# Editing a minibinder against ribosomal protein uS5

The starting design was an 82-residue minibinder that lay against its target with two helices and the aspartate-rich loop between them. That target was small ribosomal subunit protein uS5 from Candidatus Shikimatogenerans.

Target sequence: MNTNYIEKLIKLNKVCKVTKGRRCFSFNVIVVRGNTKGLISYGLGKSKEILDAINKANFNCRKNLIKVLLYKGTIPYKLIGKYKKSIVKIFPARNGIGIIANKYIKLLFYCLGLNNVYCKSIGSRNCHNIIKATFNALKQIKSLKQISRERNITINNIINYDN

Starting binder: SRKRKEALRKLLKEMKRDVRLSRKNIQMIIDNKEQNEKYADDDDDDDGDRASSDEAQKLIDKNKKELPEMIARYNRRLKKLQ

Here is the predicted structure of the unmutated complex.
């Protein structure tokens, strides 16, 4: 496993909770972590202290780690992911297009290692829901070896078929 | 003694880790603040609880100020083991 990870803070919320007639503030953070080579995760953290919340979020990234099979800095085919009322559509893009996505997804794709991708979010723009929908979409990428086994075709034919 | 030497090594390792993490986490807040300022009108946020740019800067300043204090506390603990 590559040890050169990048961590990015996606969202920082300061949340007020009233307990026993007093205001109590806490921080909710969302962090993404990736190695720019196909490993990506996200984590949530909550604490009264901001640095502790970030530490908790980074630790929780271990629970959501996935490996995404990338092809030449983009995804191999169109993907659609959904979580609650958020729908994320991810499209491959040619070299030079860059990452065209919502600011939260752009950071995620940077940490993942995508260089050229078009991504459209539909419905709820809640940050957590969008991130979860994106992960649900990315989990659907199957290896070329797995696709070949499922469809009784060679890996070279898969590459040629997809362009 | 052997126990004292191991306690010293363990404390020094803990200090180096905590300082490194604190600096990294402060930089993550800085980067997040810059990202939010760059795309201020870009997204429909899901709540009003997002820390403002001013609140983020106050967190940055507070934690940068507190980092030397944390180092000083570690240095005092290290001296007690020597």
């Amino acid at each position: 496993m590559n040890t050169n990870y990048i961590e990015k803070l996606i969202k920082l919320n300061k949340v007020c909770k009233v307990t026993k007639g007093r205001r109590c503030f806490s921080f909710n953070v969302i962090v993404v972590r990736g190695n720019t080579k196909g490993l990506i995760s996200y984590g949530l953290g909550k604490s009264k202290e901001i640095l502790d919340a970030i530490n908790k979020a980074n630790f929780n990234c271990r629970k959501n780690l996935i490996k995404v099979l990338l092809y030449k800095g983009t995804i191999p085919y169109k993907l659609i992911g959904k979580y609650k009322k958020s729908i994320v559509k991810i499209f491959p893009a040619r070299n030079g297009i860059g990452i065209i996505a919502n600011k939260y997804i752009k950071l995620l794709f940077y940490c993942l290692g995508l260089n050229n991708v078009y991504c459209k979010s539909i419905g709820s723009r809640n940050c957590h829901n969008i991130i979860k929908a994106t992960f649900n979409a990315l989990k659907q990428i199957k290896s070329l070896k797995q696709i070949s086994r499922e469809r009784n075709i060679t890996i070279n034919n898969i590459i040629n078929y997809d362009n | 003694s052997r126990k004292r030497k191991e306690a010293l090594r363990k404390l020094l390792k803990e200090m180096k880790r905590d300082v490194r993490l604190s600096r990294k986490n402060i930089q993550m807040i800085i980067d997040n603040k810059e990202q939010n300022e760059k795309y201020a009108d870009d997204d429909d946020d899901d709540d009003g609880d997002r820390a403002s740019s001013d609140e983020a800067q106050k967190l940055i300043d507070k934690n940068k100020k507190e980092l030397p204090e944390m180092i000083a506390r570690y240095n005092r603990r290290l001296k007690k083991l020597q």

On the binder's first helix, M28 and I29 covered a hydrophobic patch around the target's I54, while Y39 reached the target's K103. The loop paired its backbone with the target strand at L12 and K14, and the second helix rested on the target's F27, I50 and L51.

Every structure and outcome here was computed, not measured.

## Round 1: Y39L

The opening edit put leucine in place of binder Y39, which lay against target K103. The predicted interface was far worse than the starting design's.

Leucine still reached K103, although binder I26 lost target L51. The contacts hardly explained so large a drop, but perhaps tyrosine's ring or hydroxyl suited these lysine-rich surroundings. The start remained the incumbent, the design to beat.

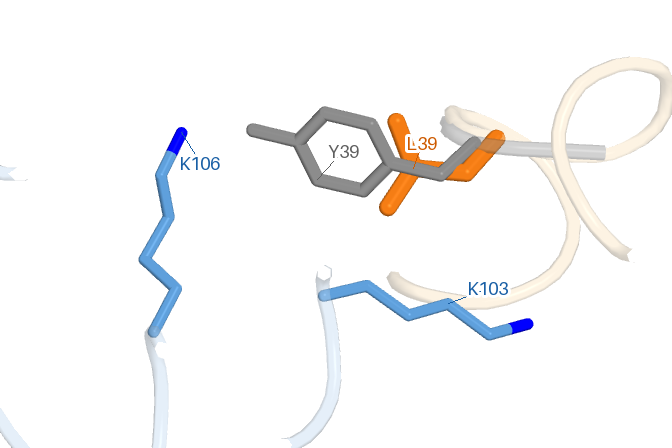
Y39L beside target K103 and K106, with the old side chain gray, the new one orange and target residues blue. In every panel, a dashed line is a polar contact in that particular model; the text counts only contacts that most of the models share.

## Round 2: G48D

Binder G48, a loop residue with no consistent target partner, became aspartate. In silico, this looked like a wash.

The aspartate found no partner either, which probably left its charge little to do, and it was not kept. Binder I26 again lost target L51, suggesting that this contact mattered little.

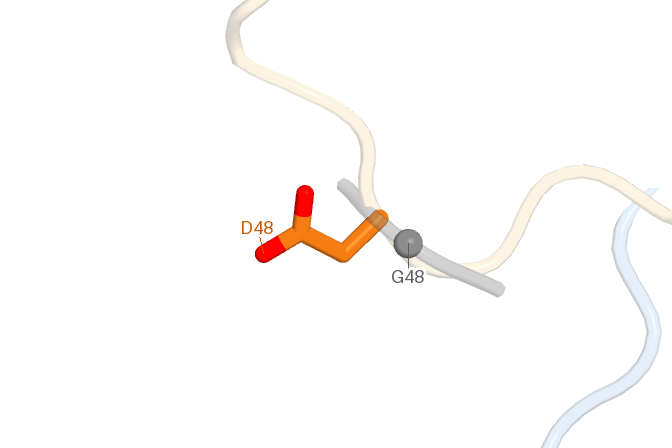
G48D, with no target residue near enough to draw.

## Round 3: S22V and K62Q

Binder S22 only grazed target L51, as binder K62 did target E49. With valine and glutamine in their places, the binder was predicted to be far less able to bind.

The variant could not be placed reliably, so neither a cause nor a culprit emerged. Both edits were dropped.

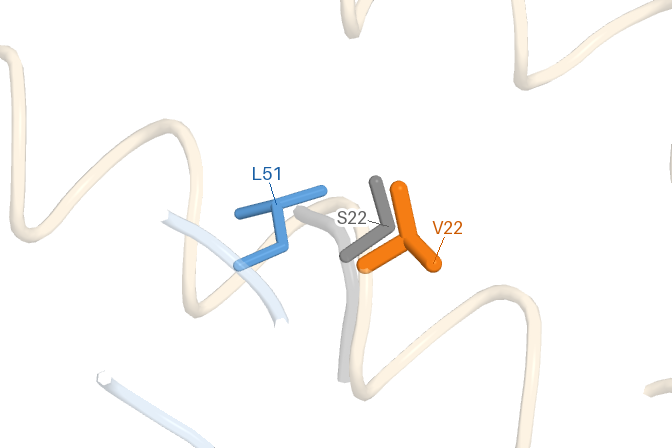
S22V beside target L51.

## Round 4: D42E

This edit lengthened binder D42, which just brushed target K103, by one methylene. The prediction was favorable.

Glutamate settled against K103 and hydrogen-bonded to its backbone. Nearby, binder D43 replaced D44 against target R125, and binder D45 met target N126. With charge unchanged, extra reach was the likely benefit. D42E joined the incumbent.

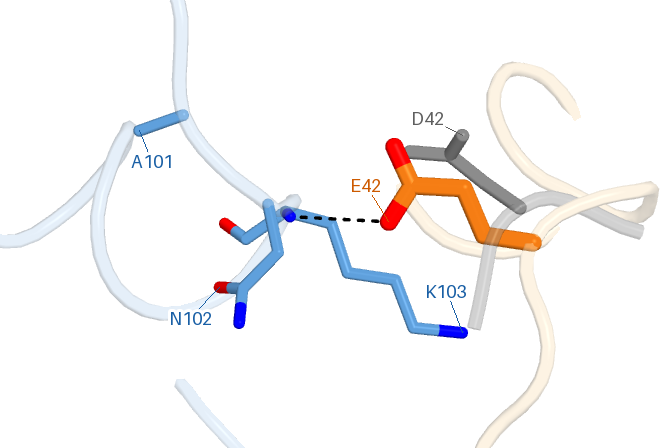
D42E beside target A101, N102 and K103.

## Round 5: D31Y and D44R

Two binder aspartates changed together: D31, salt-bridged to target K8, and D44, which bridged to target K103 and hydrogen-bonded to target Y104. Binding was expected to fall sharply.

No dependable bound arrangement emerged. Removing two acids from beside lysines, and making one position positive, plausibly spoiled the charge match, though the blame could not be divided. The incumbent stood.

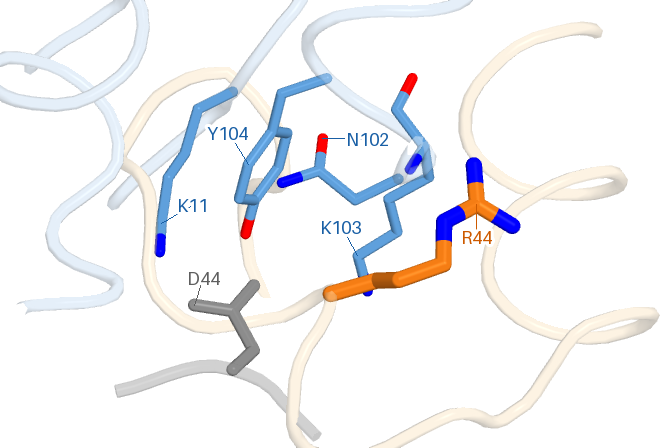
D44R, laid onto the earlier design's pose, near target K11, N102, K103 and Y104.

## Round 6: N32V and Y39N

Binder N32 hydrogen-bonded to the target backbone at L9 and I10, while binder Y39 touched target K103 and hydrogen-bonded to K106. With both replaced, modelled binding dropped steeply.

The variant's position was too uncertain to read contacts from. Valine's side chain cannot hydrogen-bond to a strand edge, which may have contributed. Neither edit was kept.

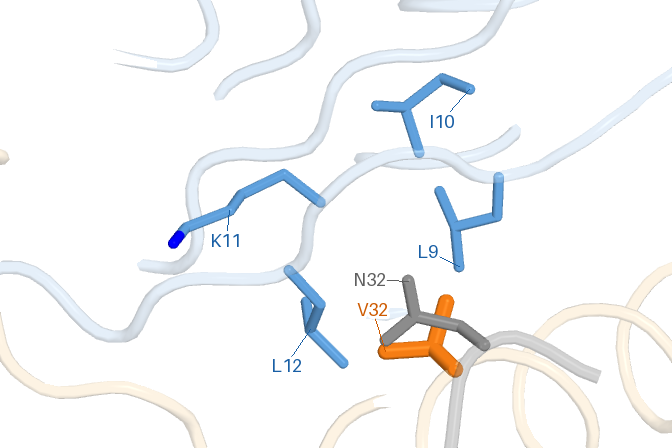
N32V beside the target strand from L9 to L12.

## Round 7: E42D and R50L

This pair shortened binder E42, which held target K103, and replaced binder R50, which lay on target K11 near K103's like charge. The computed interface was far poorer than the incumbent's.

D42 scarcely reached K103, L50 met target K14, and binder N32 lost its bond to target I10. Undoing round 4 probably cost something, while leucine's share remained unknown. The pair was discarded.

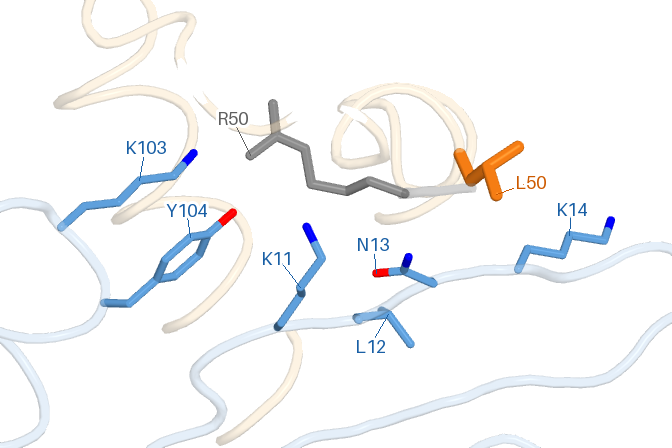
R50L among target K11 to K14, K103 and Y104.

## Round 8: R50E

Here binder R50, against target K11 and close to K103, had its charge reversed. Computationally, the result looked about even.

E50 kept K11 and hydrogen-bonded to target Y104 and, through its backbone, N13. However, the loop lost contacts with target L12, R125 and N126, so gains and losses may have cancelled. The incumbent kept its arginine.

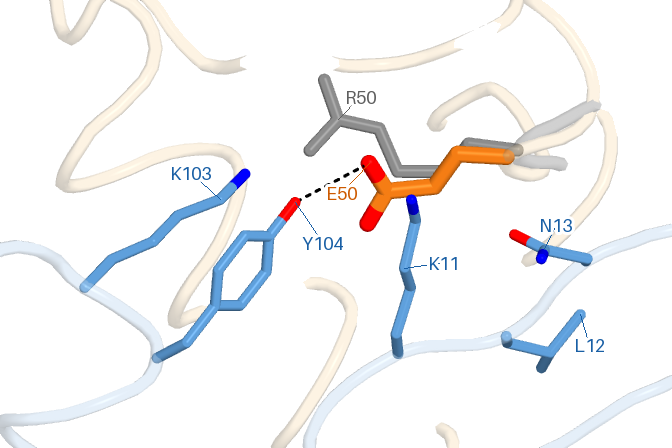
R50E among target K11 to N13, K103 and Y104.

## Round 9: Y39N

Binder Y39, the partner of target K103 and K106, now became asparagine on its own. This was predicted to leave the binder less able to bind.

Asparagine only skimmed K103 and lacked the bond to K106. It was polar but apparently too short, and tyrosine stayed.

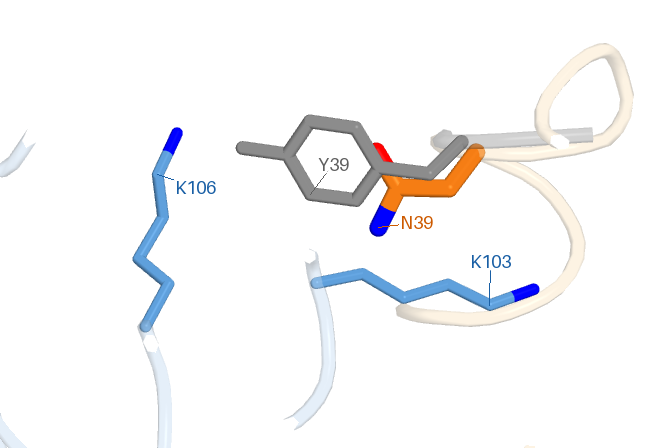
Y39N beside target K103 and K106.

## Round 10: M28L and Y39N

The same edit beside target K103 and K106 came with leucine at binder M28, which spanned target E7, K8, L9, V31 and I54. The computed verdict was unfavorable.

N39 touched K103, while L28 retained only E7 and K8. Branched leucine seemed unable to follow methionine into the hydrophobic patch, but Y39N alone had fared similarly, so no separate cost was established. Both were set aside.

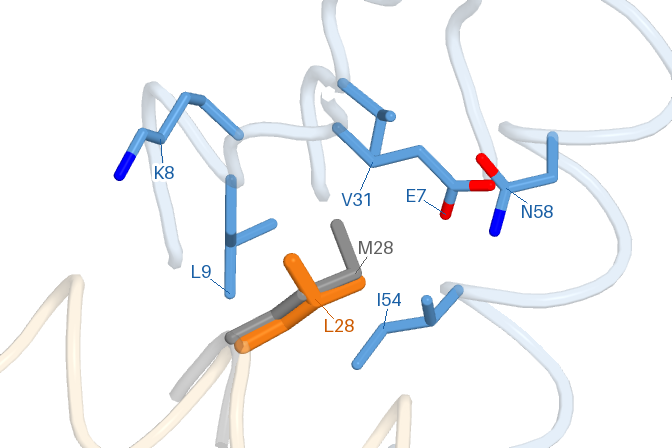
M28L among target E7, K8, L9, V31, I54 and N58.

## Round 11: I29V and Y39H

Valine replaced binder I29, which sat on target I50 and I54, and histidine replaced binder Y39 beside target K103 and K106. The model expected binding to fall a long way.

Valine made only glancing contacts, and histidine kept K103 without the K106 bond. Either loss could have mattered, and new bonds from binder S52 to the target strand evidently did not compensate. The incumbent held.

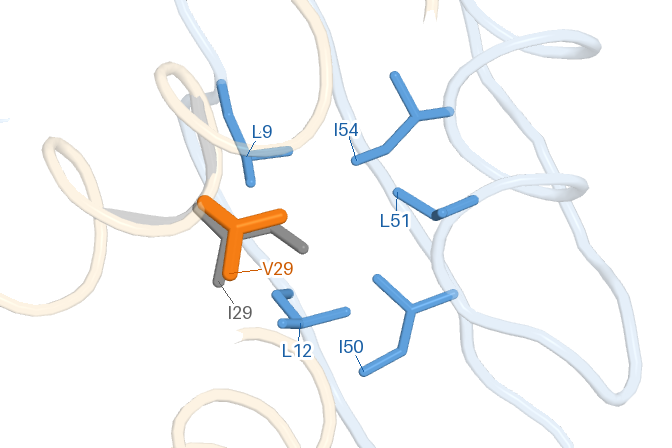
I29V among target L9, L12, I50, L51 and I54.

## Round 12: K24R

Binder K24, salt-bridged to target E7, became arginine. Predicted binding held about steady.

Arginine gave up that bridge and hydrogen-bonded to target N55, apparently an even trade. The incumbent was unchanged.

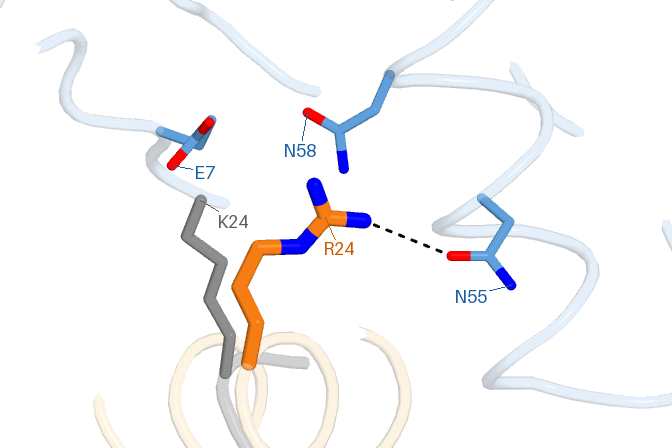
K24R near target E7, N55 and N58.

## Round 13: E42S and D45N

Two binder loop acids were neutralized: E42, against target K103, and D45, against target N126. The modelled interface was much worse than the incumbent's.

S42 had no lasting partner, although N45 hydrogen-bonded to K103. Lost reach at position 42 fitted the earlier rounds, but reduced negative charge could also have contributed. Neither edit survived.

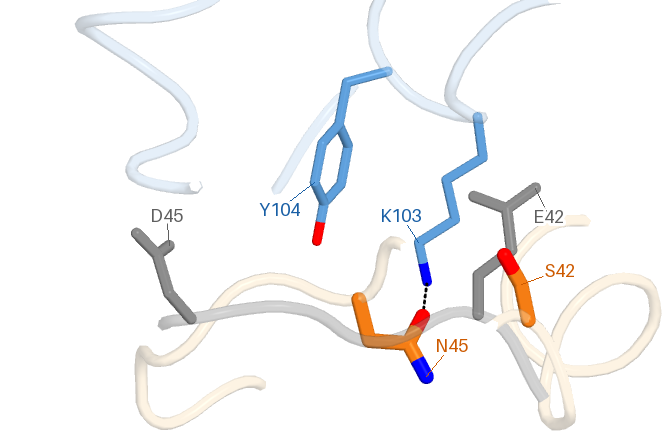
D45N and E42S near target K103 and Y104, with the old binder laid onto the new pose.

## Round 14: K24R and D49N

Arginine again replaced binder K24, the partner of target E7. Asparagine replaced binder D49, which touched target N13 and paired backbones with K14. In silico, this looked like an upgrade.

R24 bonded to target N55, and N49 kept the old contacts while adding target V15. Because K24R alone had been neutral, the gain pointed to D49N, alone or with arginine's help. An uncharged amide may have sat more comfortably beside valine. Both edits entered the incumbent.

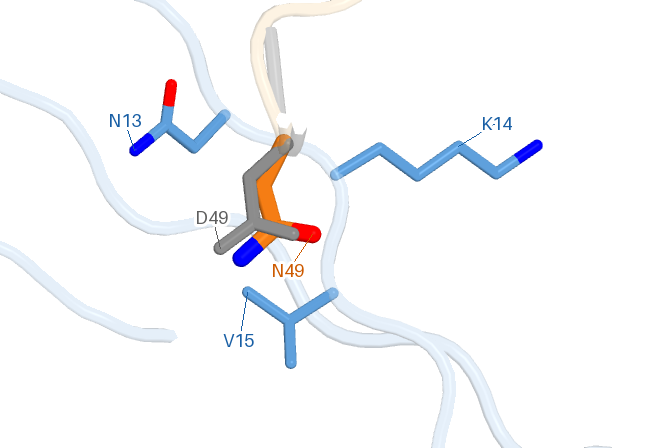
D49N beside target N13, K14 and V15.

## Round 15: N25G and R50E

Binder N25 touched target I54 and hydrogen-bonded to N55 and the L51 backbone, while binder R50 sat near target K103. With glycine and glutamate there, the binder was predicted to be better able to bind.

G25 made little contact, but E50 salt-bridged to K103 and hydrogen-bonded to target Y104 and N13. Binder M28 also gained target N58, and binder E42 bridged to target K106. Turning repulsion into attraction made chemical sense, yet R50E alone had been neutral in round 8. Glycine, or the round 14 edits, may have let the binder settle differently. Both edits were carried forward.

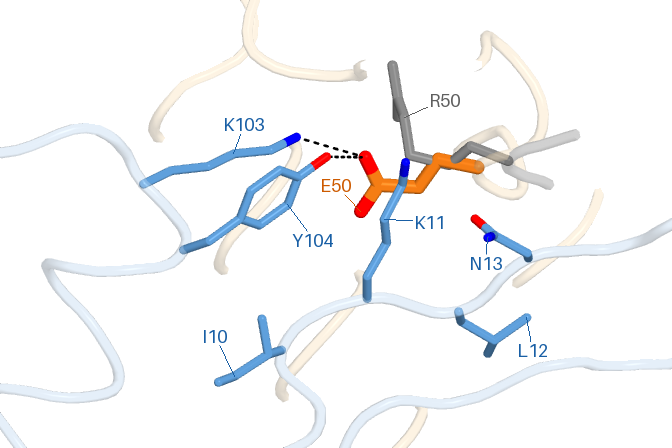
R50E among target I10 to N13, K103 and Y104.

## Round 16: N32W and D44L

Tryptophan replaced binder N32, bonded to the backbone of target L9, and leucine replaced binder D44, which lay along target N102 to Y104. The prediction showed essentially no effect.

W32 covered target L9, I10 and L12 and hydrogen-bonded to the I10 backbone, while L44 added target R125. One salt bridge formed elsewhere, but those from binder E42 and D46 disappeared, perhaps offsetting the extra packing. The incumbent stayed.

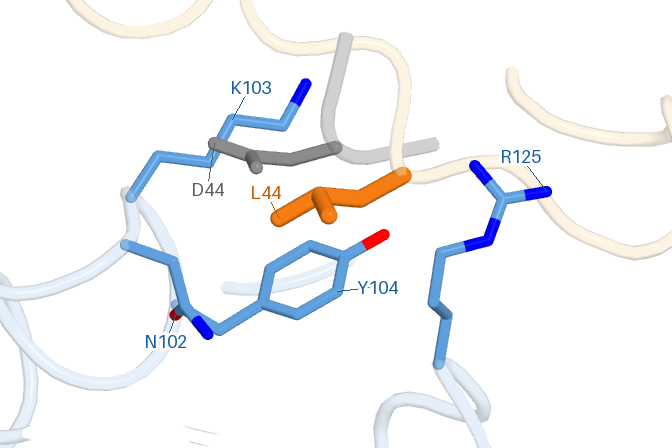
D44L among target N102, K103, Y104 and R125.

## What this target wanted

The best design came from round 15 and carried K24R, N25G, D42E, D49N and R50E. It was predicted to bind far better than the start, with a confidently modelled interface.

Final binder: SRKRKEALRKLLKEMKRDVRLSRRGIQMIIDNKEQNEKYADEDDDDDGNEASSDEAQKLIDKNKKELPEMIARYNRRLKKLQ

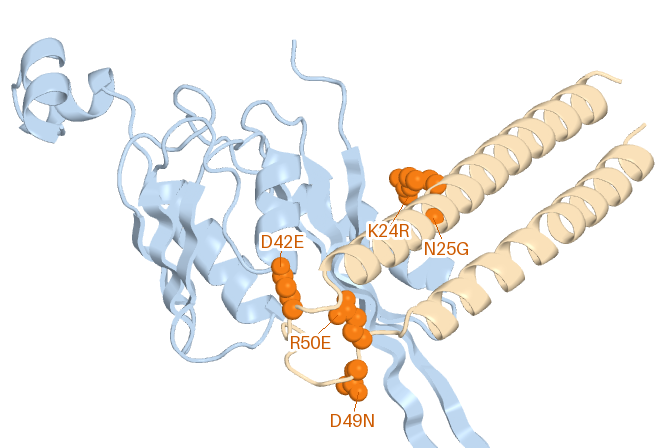
The final complex, with the target pale blue, the binder pale orange and side chains that differ from the start as orange spheres.

The favored models covered the target's hydrophobic patch, including L12, I50 and I54, with binder M28, I29 and L59, although none of these was tested alone. They held the target's strand through a hydrogen-bonding side chain at binder position 32 and backbone pairing at 49 and 51.

Around the target's basic K11, K103 and K106, the predictions favored an acidic binder loop, with the clearest evidence for glutamate's reach at 42 and for tyrosine at nearby 39. Neutral asparagine at 49 was favored alongside R24, and glutamate at 50 alongside G25.

The predictions argued against smaller replacements for binder Y39, and against combinations that shortened E42 or I29 or removed the lysine-facing acids at 31 and 44 together. Added contacts alone did not ensure better predicted binding, since gains at one position often came with losses at another.